Nanobody substitutions against a Trichoderma barrel protein

The target was the stress-response A/B barrel domain-containing protein from Trichoderma.

Target sequence: MSITHLILVAFKPEAEAEAVRKVCSGVLALKDNCLTADTKTPYIKSITGGINSSPEGFTNGYTYAFVVEFNSTEDRDYYVKQDTAHRSLVDGALPYIQQLCIVDYTPGVF

Starting nanobody, numbered sequentially: QVKLQESGGGLVQPGESLTLSCAVSVRSFSEYILGWYRQAPGKQREMVASIGAKRKTIYLDSVKGRFTVSRDNTKNTVKLQMNSLKPEDTAIYYCNAALLSYDIFRNYWGQGTQVTVSS

The predicted pose of the binder on its target:
């Protein structure tokens, strides 16, 4: 069962542009760096992301978004709970994060 | 109730040293990423140093080699050793503790301690 994992991020105002760019590049690189525990093969279906360019007043201060697609709930659960490449990225990014909002859904399920 | 309490600030001469300390009253302190930030009058707050749960450190370029961040997981403290202080280091220094796991995000700030280096 396919899972869409949406991450909204507001970086701290003091985060330097270079640090923010490195965090963003690191997130995109997880497509290649996140590997299954047993066969050491990539399991993330896709990652996209960018600056929040919404002109509407409903952003709640979030300035960046990322979308991670998984082929299964098992892959998503491994990613969030166990994957060490993901954990390492999070640990490096956390000093720069002001706010975070995460939403997961199965496409087409309402 | 979570409290972060900084201490060790004061007035010093250029070239002198200070040690800042922050007592952090959180559960699972060893899991937190800890940091020191500073804000000078009229300037934006900036990260000075950060130390992770596995003790990986990040430093602002202008303090690298002069400042050292460390943590004591038994006393729930984070320290900033500031050597070779310069007038440009004058600021309010803030302690920060942050945690992100799969179902928990925490981001706590102290009230700040003044460091003044005479010009």
């Amino acid at each position: 069962m396919s899972i869409t994992h949406l991450i909204l991020v507001a970086f701290k105002p003091e985060a330097e542009a270079e640090a923010v760019r490195k965090v963003c590049s690191g997130v995109l690189a997880l497509k290649d760096n996140c590997l299954t525990a047993d066969t050491k093969t990539p399991y993330i279906k896709s990652i996209t992301g960018g600056i929040n360019s919404s002109p509407e007043g409903f952003t709640n201060g979030y300035t960046y978004a990322f979308v991670v697609e998984f082929n299964s709930t098992e892959d998503r659960d491994y990613y969030v709970k166990q994957d060490t490449a993901h954990r390492s990225l999070v640990d490096g990014a956390l000093p720069y994060i002001q706010q975070l909002c995460i939403v997961d859904y199965t496409p087409g399920v309402f | 109730q979570v409290k972060l309490q900084e201490s060790g600030g004061g007035l010093v001469q250029p070239g002198e040293s200070l040690t800042l300390s922050c007592a952090v009253s959180v559960r699972s302190f060893s899991e937190y990423i800890l940091g020191w930030y500073r804000q000078a009058p009229g300037k934006q707050r900036e990260m000075v140093a950060s130390i992770g749960a596995k003790r990986k450190t990040i430093y602002l370029d202008s303090v690298k080699g002069r400042f050292t961040v460390s943590r004591d997981n038994t006393k729930n403290t984070v320290k900033l050793q500031m050597n070779s202080l310069k007038p440009e280091d004058t600021a309010i220094y803030y302690c920060n503790a942050a945690l992100l796991s799969y179902d928990i995000f925490r981001n706590y700030w102290g009230q700040g301690t003044q460091v003044t280096v005479s010009s």

All structures were computer models, and effects on binding were predicted from them rather than measured.

1. Substituting I to V at position 33, S to N at 50, L to A at 100 and F to I at 105 was predicted to make the binder less potent than the starting design. Binder L100 and F105, in CDR3, had covered a hydrophobic patch including target L94 and L100. Smaller side chains may have covered it poorly, but the variant could not be placed reliably, and no substitution was isolated.

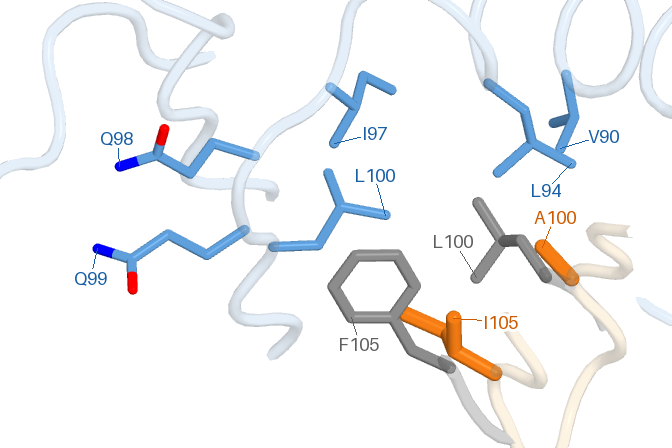
F to I at 105 and L to A at 100 near target V90, L94 and L100, with old side chains gray, new ones orange and target residues blue. Here and below, any dashes link polar atoms that lie close in one sampled model; a bond that most other predictions lack is treated as absent in the text.

2. S to R at position 50 with L to F at 99 seemed, in the model, strongly unfavorable to binding. The original residues had only grazed target P95 and L94, respectively. No dependable complex emerged, perhaps because the larger replacements lacked room.

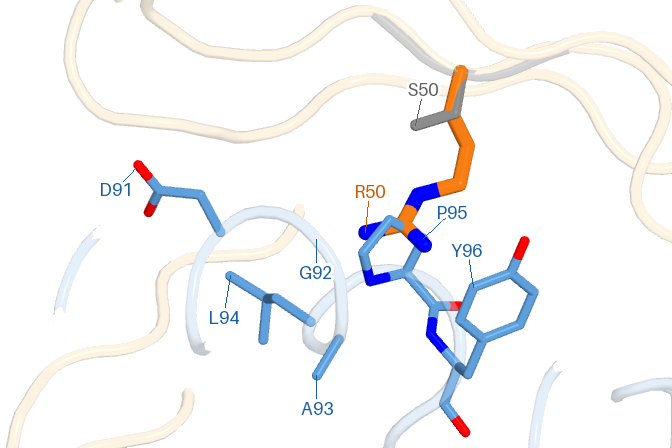
S to R at 50, overlaid on the earlier pose near target D91, P95 and Y96.

3. Against the starting design, the variant with I to Y at position 33, I to T at 58, L to P at 99 and Y to L at 102 was predicted to be much the weaker binder. Its placement was uncertain. Tyrosine may have crowded target D91 and L94, where binder I33 had rested, or proline may have distorted CDR3.

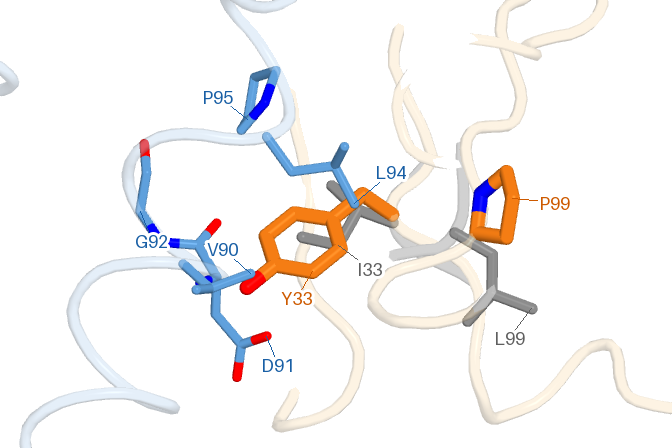
I to Y at 33 and L to P at 99, overlaid near target D91 and L94.

4. Introducing N to R at position 107 gave essentially no shift in predicted binding. This CDR3 asparagine had brushed target K12, I97 and Q98. Arginine hydrogen-bonded to the Q98 backbone, but binder Q44 lost contact with target P13 and E14, possibly cancelling the gain. The substitution was not kept.

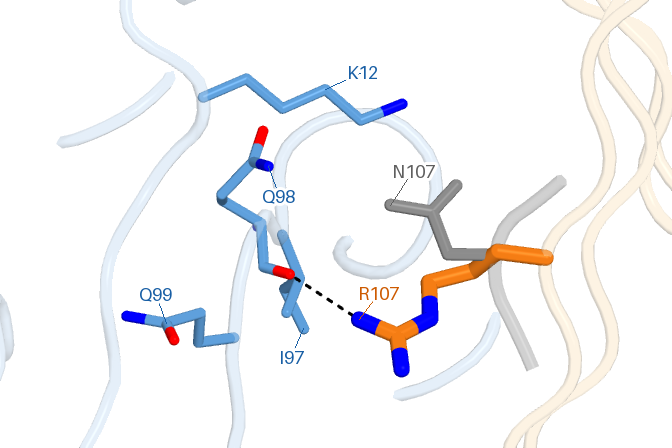
N to R at 107 beside target K12 and Q98.

5. A to D at position 98 with L to F at 100 was expected to leave the binder far less potent. Both original CDR3 residues had leaned on target L94. Burying a charge or a bulkier ring there could be costly, though no trustworthy complex was available to check.

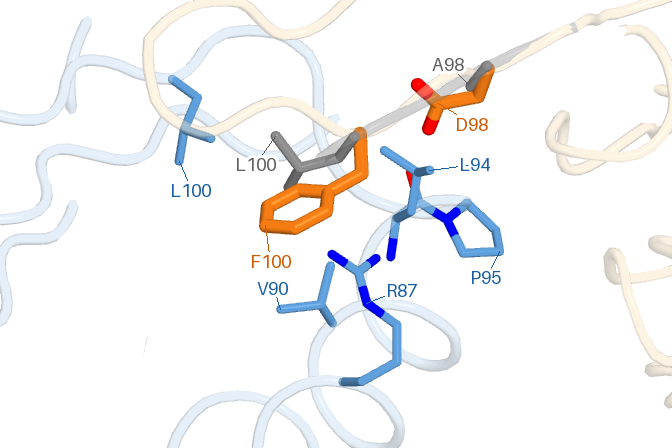
A to D at 98 and L to F at 100, overlaid near target V90 and L94.

6. On its own, A to M at position 98 appeared highly unfavorable to modelled binding. Alanine's methyl group had sat against target L94, whereas the methionine variant found no clear placement. Since both residues are nonpolar, limited space was the likelier explanation, which would also fit the aspartate result.

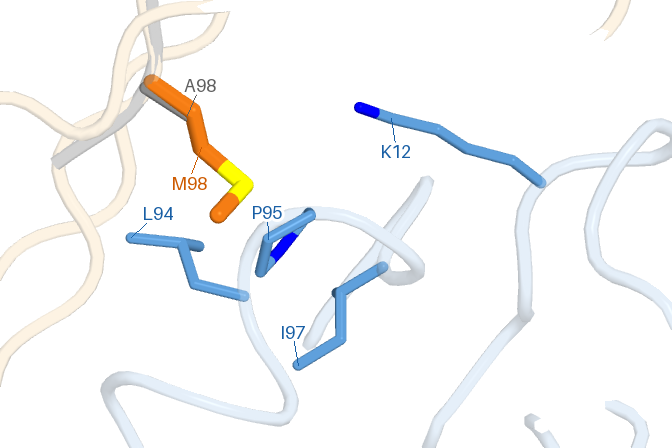
A to M at 98, overlaid near target L94 and P95.

7. Compared with the starting design, the variant with S to Y at position 101 and F to W at 105 was computed to bind far more weakly. Binder S101 had skimmed target R87, while F105 had nestled among target L94, I97, Q98, Q99 and L100. Either enlargement might have spoiled the fit, and the new contacts were unresolved.

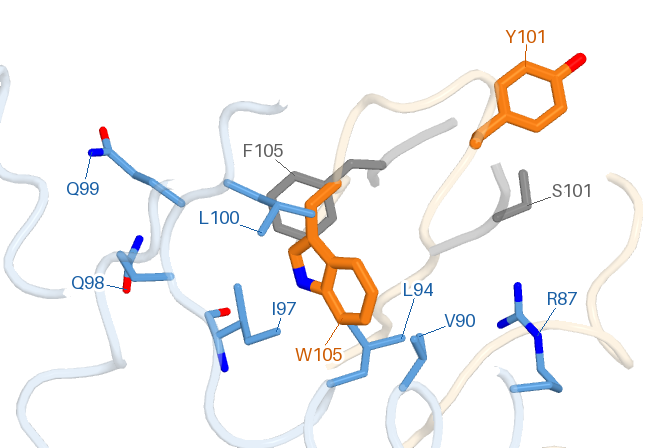
S to Y at 101 and F to W at 105, overlaid near target R87, L94 and I97.

8. Introducing F to N at position 105 brought a steep decline in predicted binding. The model no longer settled on a complex. A small polar amide presumably could not replace the phenyl ring against target L94, I97 and L100.

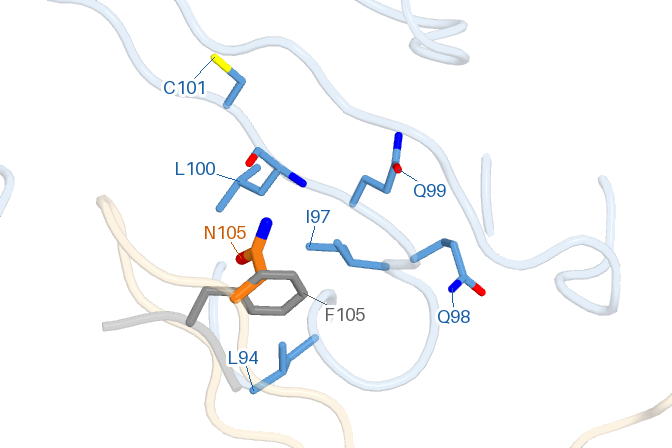
F to N at 105, overlaid near target L94, I97 and L100.

9. I to L at position 58 with S to W at 101 was predicted to render the binder much less potent. The original residues had only lightly touched target Y96 and R87, respectively, and the variant had no reliable placement, so contacts did not explain the loss.

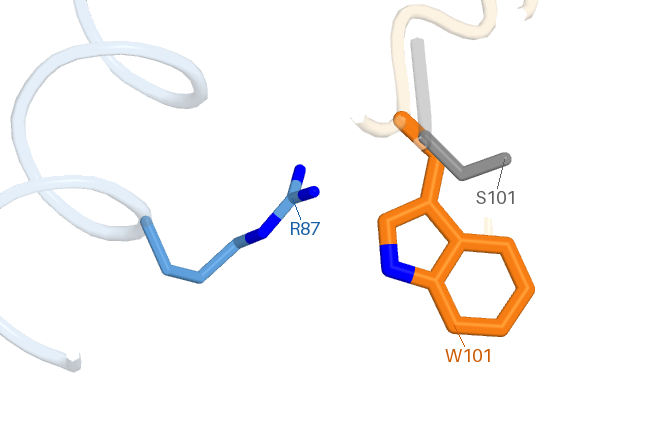
S to W at 101, overlaid near target R87.

10. L to Y at position 99 seemed inconsequential for computed binding. Both side chains merely grazed target L94, suggesting that this CDR3 position contributed little directly. The starting design remained the best design so far.

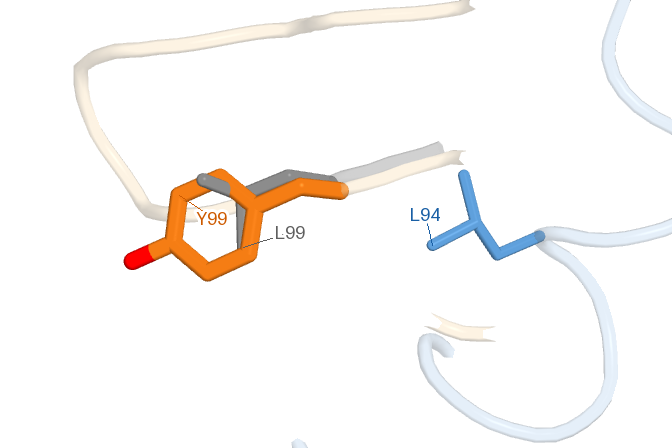
L to Y at 99 beside target L94.

11. Versus the starting design, the variant with E to M at position 31 and L to S at 99 was predicted to be the stronger binder. Position 31, in CDR1, made no lasting contact before or after, and position 99 still only brushed target L94. The benefit may have been indirect, since binder D103 now lay against target V80 and I102, and binder Y37 against target K12. Both substitutions were carried forward.

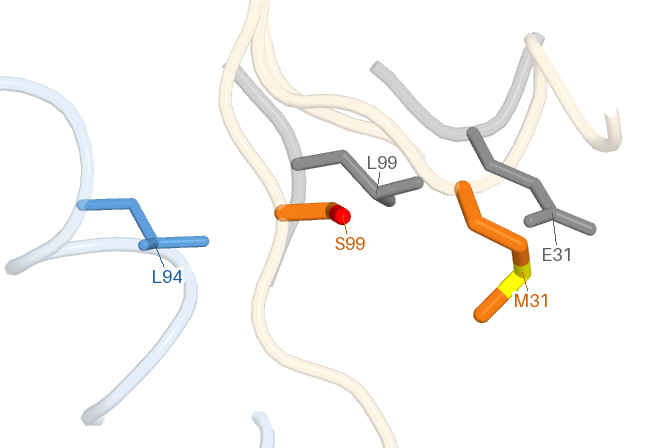
E to M at 31 and L to S at 99, shown with target L94.

12. Introducing I to L at position 33, S to P at 99, S to Y at 101 and D to F at 103 into that design produced a large decline in expected binding. Binder D103 had contacted target V80 and I102, but its replacement could not be located confidently. Proline at 99 and aromatics at 101 had accompanied earlier losses, making them plausible but unproven causes.

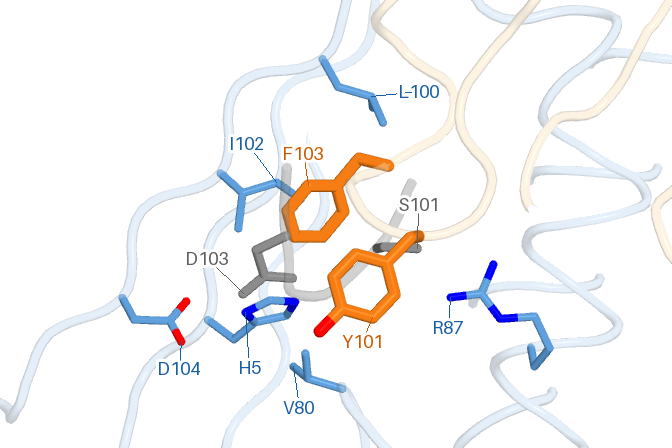
S to Y at 101 and D to F at 103, overlaid near target V80, R87 and I102.

13. I to T at position 33 was predicted to make the binder more potent than the best design so far. Isoleucine had pressed against target D91, L94 and P95, and threonine retained the latter two. A smaller, partly polar side chain may better suit this boundary between an acid and a hydrophobic patch. The substitution was kept.

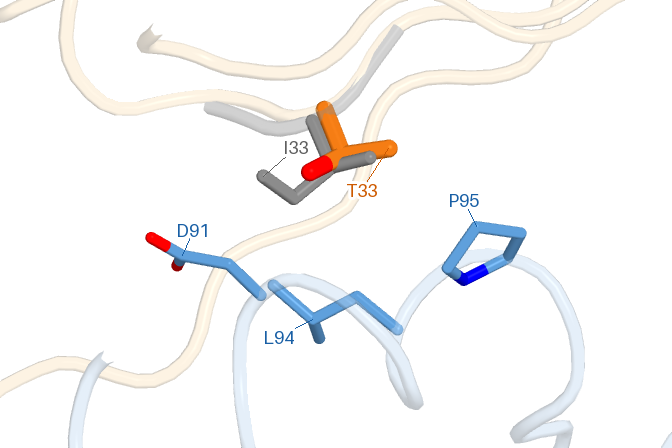
I to T at 33 beside target D91, L94 and P95.

14. In the best design so far, G to T at position 52 with D to Y at 103 appeared unfavorable to modelled binding. Threonine reached target D91, where glycine had made no steady contact. Tyrosine removed a like-charge pairing with target D104 and still touched target V80, but lost target I102. Binder N107 also lost a hydrogen bond to the target Q98 backbone. These losses may have outweighed the gains.

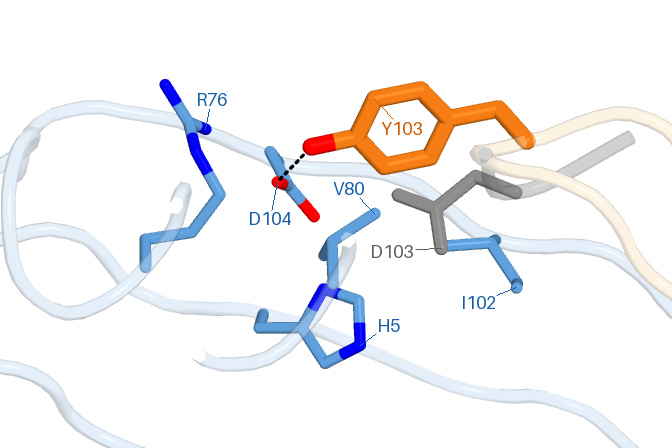
D to Y at 103 beside target V80, I102 and D104.

15. Versus the best design so far, the variant with G to T at position 52, K to R at 56, Y to D at 102 and N to L at 107 was computed to be the stronger binder. In CDR2, positions 52 and 56 had lacked steady contacts. Now binder T52 and the backbones of A53 and K54 hydrogen-bonded to target D91, while binder R56 formed a salt bridge with it and hydrogen-bonded to target S88. In CDR3, position 102 loosened its contact with target K81, and 107 exchanged its hydrogen bond for packing against target K12 and Q98. The polar network plausibly helped, though no substitution was isolated. All four were kept.

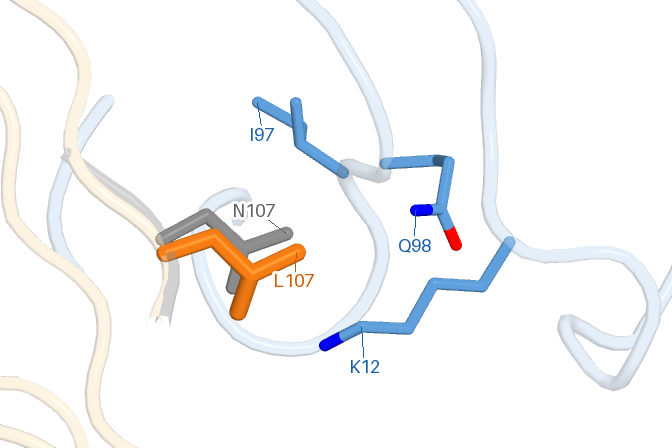
N to L at 107 beside target K12, I97 and Q98.

16. Introducing T to S at position 33, S to N at 99, L to I at 100 and F to H at 105 gave a sharp fall in predicted binding. No convincing complex formed. Binder T33, L100 and F105 had together covered target V90, L94, P95, I97 and L100, a surface probably ill suited to more polar or differently branched replacements.

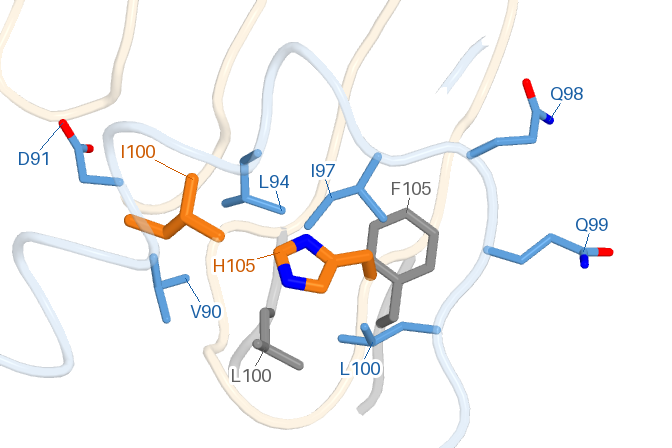
L to I at 100 and F to H at 105, overlaid near target V90, L94 and L100.

17. R to M at position 56 was predicted to leave the binder far less potent than the best design so far. Its placement became uncertain. Methionine is long but lacks arginine's charge and hydrogen-bond donors, suggesting that the bonds to target D91 and S88 mattered.

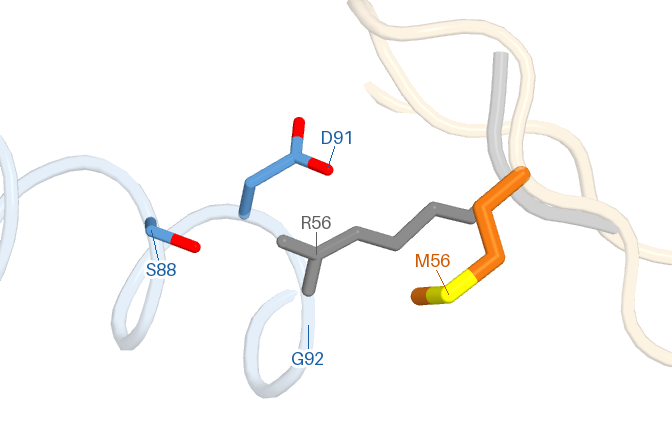
R to M at 56, overlaid near target S88 and D91.

Variant 15 was the best overall, with a confidently modelled interface and far better predicted binding than the start. It carried M31, T33, T52, R56, S99, D102 and L107.

Final sequence: QVKLQESGGGLVQPGESLTLSCAVSVRSFSMYTLGWYRQAPGKQREMVASITAKRRTIYLDSVKGRFTVSRDNTKNTVKLQMNSLKPEDTAIYYCNAASLSDDIFRLYWGQGTQVTVSS

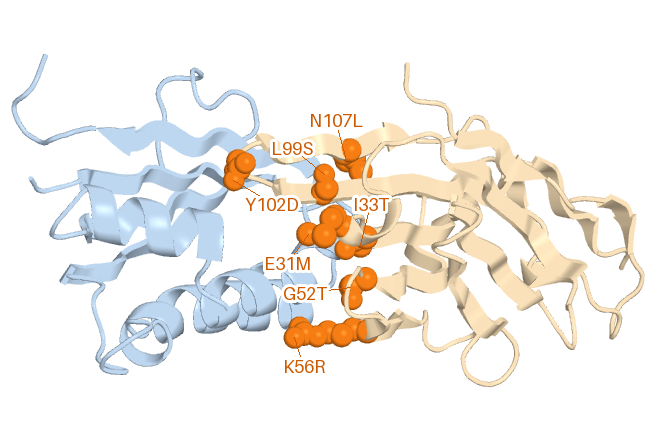
The final complex, with the target pale blue, the binder pale orange and substituted side chains as orange spheres.

The predictions favored a binder that covers the target's hydrophobic patch and surrounds neighboring D91 with polar partners. On the patch, that meant phenylalanine at binder position 105, leucine at 100 and a small alanine at 98, with threonine at 33 along the edge. Around target D91, it meant arginine at 56 and hydrogen bonds from T52 and the CDR2 backbone. Binder framework residues Y37, R45, M47 and W109, never varied, added contacts across target K12, E14, P95 and Y96. The predictions argued against a small polar residue at 105, a longer side chain at 98 and a nonpolar one at 56. Proline at 99 and aromatics at 101 also looked worth avoiding, although they appeared only alongside other substitutions.